A binder for the Fusobacterium YwqK family antitoxin faces a chemical problem: it must fit a stretch of strands and loops where aromatic and aliphatic side chains lie among charged and polar ones.

Target sequence: MKERQIEFFDSIEKSNIIYYKKDSHPFDGLVFYRYPTGEVRERIRYENGIKNGLSLSYYPNGIVSQSSEYRDGLLDGDTIFYYQSGKMKEFIHFSLNEFEGEWVIYYENGELKSRAFFEKGRLNGSKITYYENGKVREILNFQNNLLHGKNIQYYPSGEIQWVHHYSYGELIDDGEF

Starting minibinder, 71 residues: MEKKMTKEELIEKIKEIQEDGDPILTLKNLSEEDQKRLLELAKELKEEGKVSGVPQVFGKSEILFAAFLLE

Folding the sequences together gives this model.
Amino acid sequence: MKERQIEFFDSIEKSNIIYYKKDSHPFDGLVFYRYPTGEVRERIRYENGIKNGLSLSYYPNGIVSQSSEYRDGLLDGDTIFYYQSGKMKEFIHFSLNEFEGEWVIYYENGELKSRAFFEKGRLNGSKITYYENGKVREILNFQNNLLHGKNIQYYPSGEIQWVHHYSYGELIDDGEF
Amino acid sequence: MEKKMTKEELIEKIKEIQEDGDPILTLKNLSEEDQKRLLELAKELKEEGKVSGVPQVFGKSEILFAAFLLE
């Protein structure tokens, strides 16, 4: 079955619910938002007038810039950003608008730039960043958004620059360096 | 000249971080007054449904804020 497809300028928003201008019931289908030059900027799926399912955003050249999954108006599932080259830039998982699970960032050359994990909207575990040469730049350890454990920064050579120790957000020892 | 961060300036900083693909806003060299104002602004934005995330005071003069604009 083909979904209904309309242009944004034919829609009306009442109390955060999208309608096609002539309809009395909330809109189900795809709404297209365009750059002033006519290219698709966003393609957003609505169910009962609320964002639901896959939404796509595009650069003016037609390459996907962002993909997001929605449930009942909330981010729920994967959100992926892309460089203008089409290479993956960033991956985020959401559970009903909260960060949940993996957050990964890439340099445009395809190398890993950063990764982190979230639980119920909070950083938990390690956030690791890398230099473009692939060597670790920084390790930050978190418990519920608070620095906890060793935080280590490296030079591009791979040598340790400093180590700091934290307990629930509080610096407790400058370490051996 | 002392300059207090506005709600609009905080939104702009979060946008910059999102566009760079860094999920964590770290604001450094903040007075105690600036830290209190930032926490209040972030709380207001979250209550308004405009951001995801919870800011935390981090060290003496820094705030760490994993934030994503919802609108």

All structures and outcomes here are computed predictions, and no binding was measured. Each variant is made from the incumbent, the best design so far, and compared with it. Swapped residues belong to the binder, and the partners they touch belong to the target.

## Variant 1: two loop positions

Q: The starting design has no reliable placement, so its contacts are unknown. What does S52->A + V57->K do?

A: It comes out ahead in the prediction and becomes the incumbent. A52 grazes F94, N97 and F99, and K57 brushes L146. Alanine may suit those rings better than serine, but such light contacts explain little.

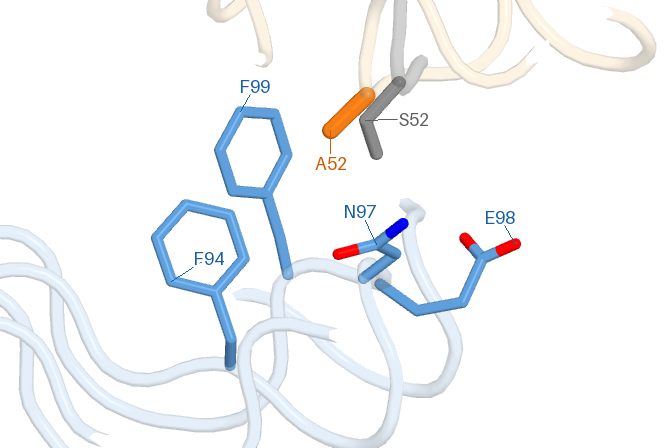
S52->A beside target F94, N97, E98 and F99, with the old side chain gray, the new one orange and target residues blue. Throughout, dashed lines are the polar contacts of just the one model drawn; the text goes by what most predictions agree on, which may be fewer bonds.

## Variant 2: positions 56 and 70

Q: In the binder's loops, Q56 hydrogen-bonds to the N145 backbone and lies against N145 and L146, while L70 rests on L75 and N97. How does Q56->M + L70->T fare?

A: It is predicted to weaken binding, and the placement becomes uncertain again. Methionine cannot replace glutamine's hydrogen bond, and threonine offers less nonpolar surface than leucine. Either could matter.

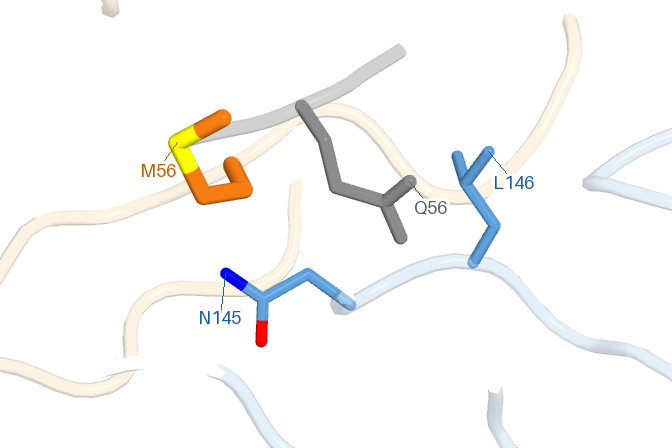
Q56->M near target N145 and L146.

## Variant 3: one proline out, another in

Q: Loop residue P23 touches W103, and A66 in the binder's second strand touches F118. What follows from P23->V + A66->P?

A: The modelled interface improves, and both swaps are kept. Each position retains its partner and adds F99. Fuller coverage of the aromatic rings probably outweighs the loss of binder D22's salt bridge to K127.

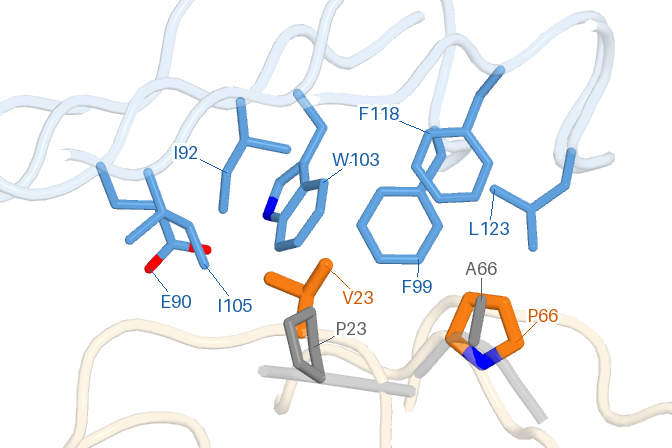
P23->V + A66->P among target residues including F99, W103 and F118.

## Variant 4: two tyrosines

Q: Loop residue G21 only skims K89, E90 and I105, while V23 sits on F99 and W103. What about G21->Y + V23->Y?

A: This pair is inferior by the score. Y21 hydrogen-bonds to K89 and meets I105. Y23 hydrogen-bonds to E90 and keeps W103, but leaves F99. Hydrogen bonds that compete with water may not repay the lost nonpolar contact.

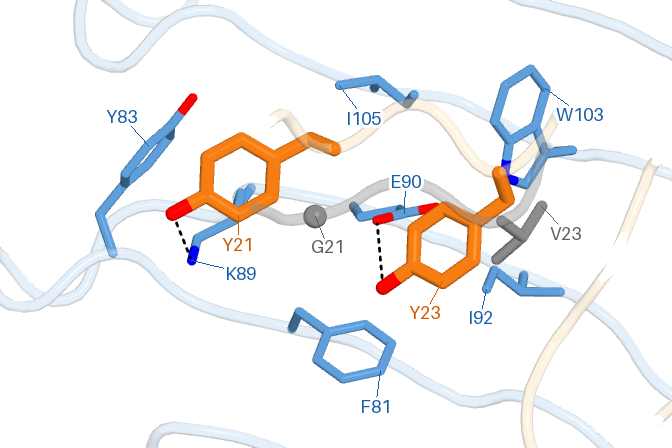
G21->Y + V23->Y with target residues including K89, E90, W103 and I105.

## Variant 5: positions 67 and 70

Q: Near the binder's C-terminus, A67 brushes F99 and L70 touches N97. Where does A67->P + L70->I land?

A: It lands behind in the prediction. P67 grazes F99 and W103, and I70 adds L75. Target F99 gains contact with binder A52 but loses V23, possibly a poor trade.

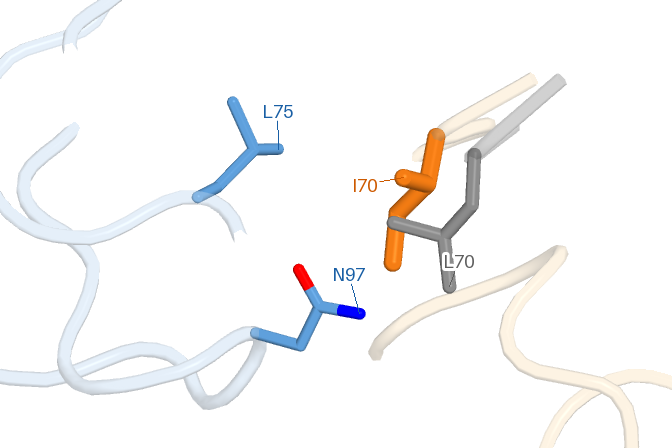
L70->I beside target L75 and N97.

## Variant 6: positions 58 and 70

Q: Loop residue F58 leans on L147, and L70 on N97. What is the effect of F58->L + L70->H?

A: The modelled interface deteriorates. L58 still meets L147, and H70 reaches both L75 and N97, so the contacts do not explain the decline.

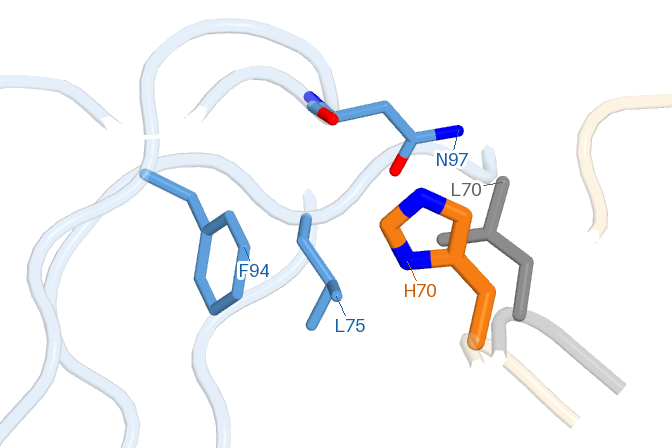
L70->H beside target L75, F94 and N97.

## Variant 7: two tryptophans

Q: L64 in the second strand touches F142, and loop residue F68 nestles among L75, F81, I92, F94 and F99. How does L64->W + F68->W compare?

A: It is predicted to impair binding. W64 adds L140, while W68 exchanges L75 for E90. The larger ring at 68 may fit this hydrophobic patch less well, though W64 could also be responsible.

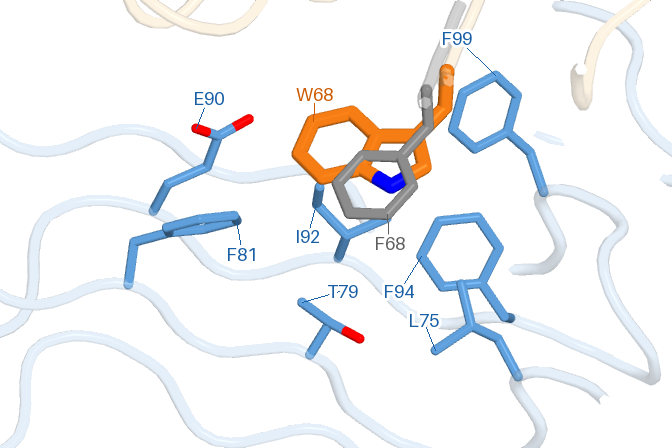
F68->W among target residues including L75, F81, E90 and F94.

## Variant 8: two glutamines

Q: K46 in the second helix forms a salt bridge with E98, and loop residue G53 skims F99. What happens with K46->Q + G53->Q?

A: The variant falls far behind in the prediction and has no dependable placement. Neutral glutamine cannot form the salt bridge, and a side chain at 53 may crowd the loop. The two effects cannot be separated here.

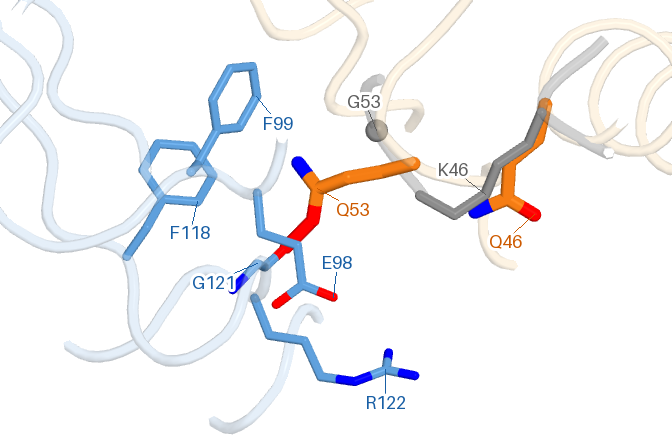
K46->Q + G53->Q with target residues including E98, F99 and F118.

## Variant 9: positions 23 and 56

Q: V23 covers F99 and W103, and Q56 rests against N145. What does V23->P + Q56->A bring?

A: The prediction is about level, so the incumbent stays. P23 touches only W103, and A56 still meets N145. Either both changes matter little here or they offset each other.

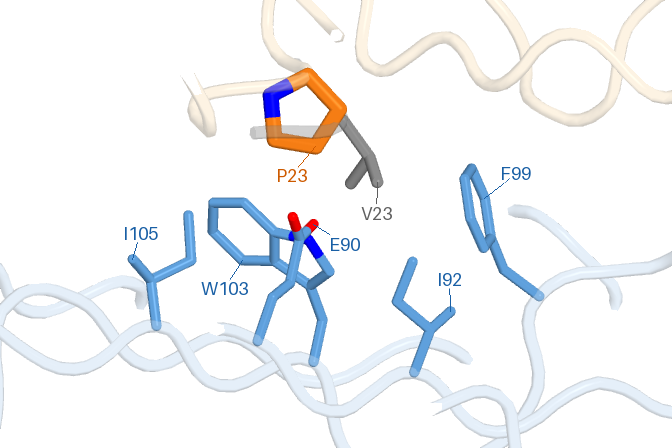
V23->P near target residues including F99 and W103.

## Variant 10: three loop positions

Q: V54 grazes G121 and N145, F58 lies on L147, and L69 has no consistent partner. How does V54->S + F58->M + L69->I do?

A: It roughly ties by the score and is not kept. S54 makes a backbone hydrogen bond to N145, M58 keeps L147, and I69 still lacks a steady contact. The added bond brings no evident net gain.

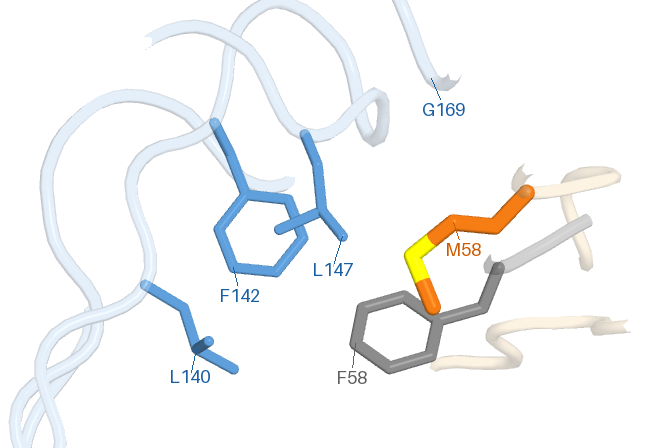
F58->M near target L140, F142, L147 and G169.

## Variant 11: positions 23, 58 and 68

Q: V23 touches F99 and W103, F58 touches L147, and F68 sits in the patch that includes L75, F81 and F94. What comes of V23->P + F58->M + F68->L?

A: The combination is predicted to weaken binding. The binder shifts: P23 trades F99 for K127, M58 moves to L146, and L68 trades L75 for W103. Binder D22 regains its salt bridge with K127, which apparently does not compensate for the altered hydrophobic packing.

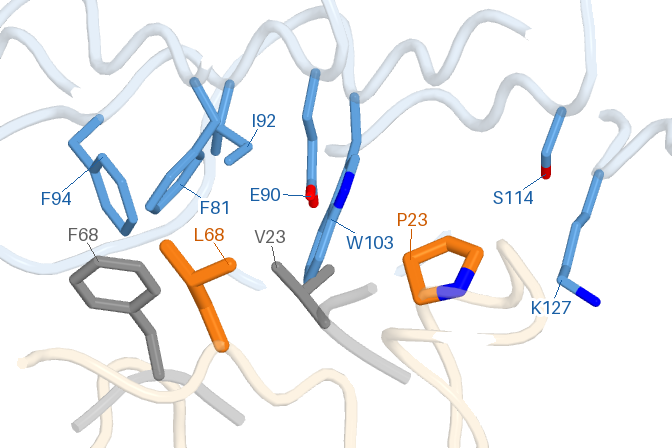
V23->P + F68->L with target residues including F81, F94, W103 and K127.

## Variant 12: two helices and a loop

Q: Q18 and E47, in the first and second helices, have no steady partners, while F58 touches L147. What about Q18->N + E47->K + F58->M?

A: It is superior by the score, and all three swaps carry forward. N18 and K47 gain no regular contacts and M58 still meets L147, so the contacts offer no explanation. Methionine also appears in variants 10 and 11 without a gain, and cannot take the credit alone.

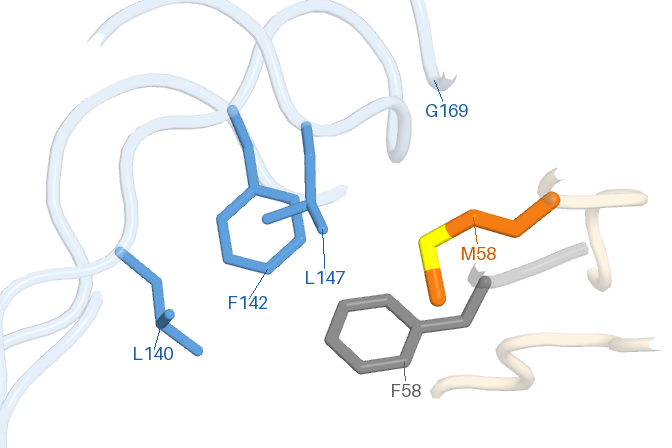
F58->M beside target L140, F142, L147 and G169.

## Variant 13: positions 23 and 58

Q: V23 now reaches F99, W103 and F118, and M58 rests on L147. What does restoring the starting residues with V23->P + M58->F do?

A: The modelled interface deteriorates. F58 keeps L147, but P23 touches W103 and I105 and loses both phenylalanines. Binder I24 leaves W103 and V54 leaves G121 and R122, although Q56 gains a hydrogen bond to the N145 backbone. Reduced aromatic coverage is plausible as a cause, but variant 9 suggests that proline's cost depends on context.

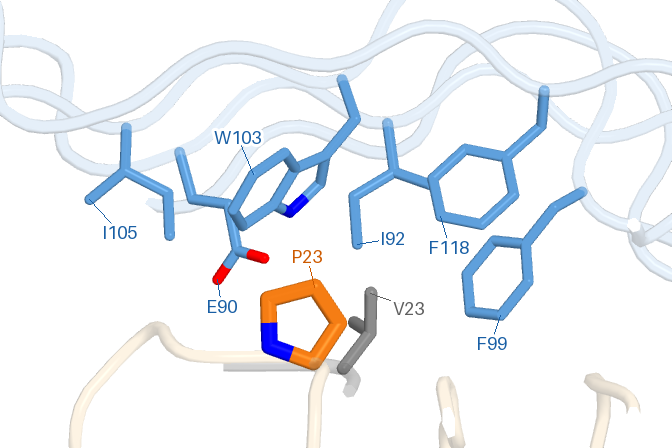
V23->P near target residues including F99, W103, I105 and F118.

## Variant 14: positions 24 and 56

Q: I24 in the first strand contacts W103, L123 and K127, while Q56 lies against N145 and L146. How does I24->S + Q56->V fare?

A: It is predicted to strengthen binding greatly and becomes the incumbent. The binder settles into a different position, where S24 touches only W103 and V56 meets F142 and N145. Binder V23 adds F81, and D20 gains a backbone hydrogen bond to K89. In exchange, V54 leaves G121 and R122, L64 leaves F142, and D22 approaches the like-charged E90. The smaller side chains may permit a better overall fit, but neither swap is tested alone.

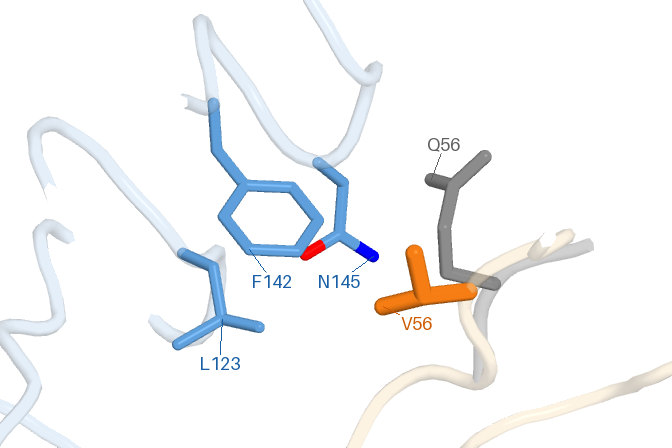
Q56->V near target L123, F142 and N145, with the old binder laid onto the new pose.

## Variant 15: positions 46 and 66

Q: K46 pairs with E98, and P66 lies against F99, W103 and F118. What results from K46->N + P66->M?

A: It comes out behind in the prediction. N46 loses the salt bridge, M66 trades F99 for L123, and binder V54 and P55 lose their backbone hydrogen bonds to N145. Any of these losses could contribute.

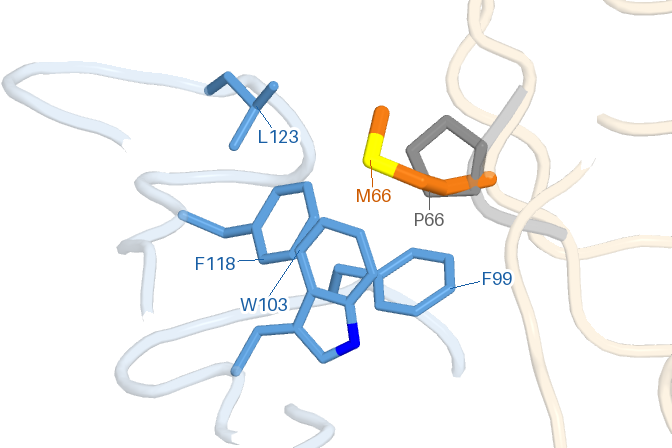
P66->M among target F99, W103, F118 and L123.

## What the target asks of a binder

The best design overall is variant 14, far ahead of the start in the prediction and with a confidently modelled interface. It carries Q18->N + P23->V + I24->S + E47->K + S52->A + Q56->V + V57->K + F58->M + A66->P.

Final sequence: MEKKMTKEELIEKIKEINEDGDVSLTLKNLSEEDQKRLLELAKELKKEGKVAGVPVKMGKSEILFPAFLLE

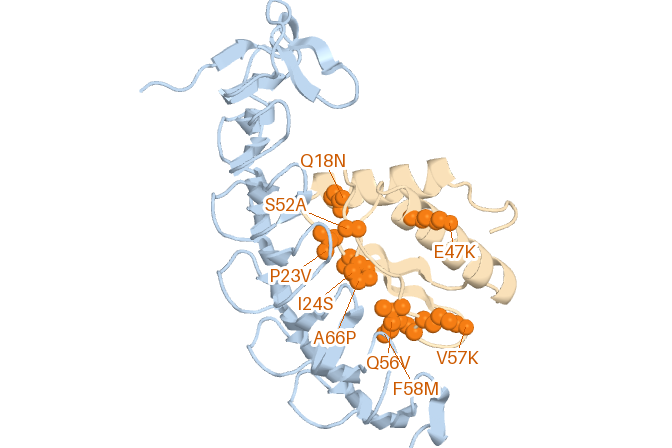
The final complex, with the target pale blue, the binder pale orange and side chains that differ from the start as orange spheres.

The predictions favor compact nonpolar side chains over the target's aromatic rings. Binder V23 and P66 share F99 and W103, with A52 also on F99. Binder F68 supplies a ring for L75, T79, F81 and F94, and L70 joins it on L75. Nonpolar V56 and M58 together cover target L140, F142 and L147, while a small serine suffices at binder position 24.

Around this packing, the favored design keeps a positive K46 opposite target E98, along with backbone hydrogen bonds from binder D20 to K89 and from V54 and P55 to N145.

The predictions disfavor variants that neutralize binder K46, replace F68 or L70, or introduce bulky pairs at 21 and 23 or at 64 and 68. Because every swap comes with others, these preferences describe combinations, and the role of any single residue remains an inference.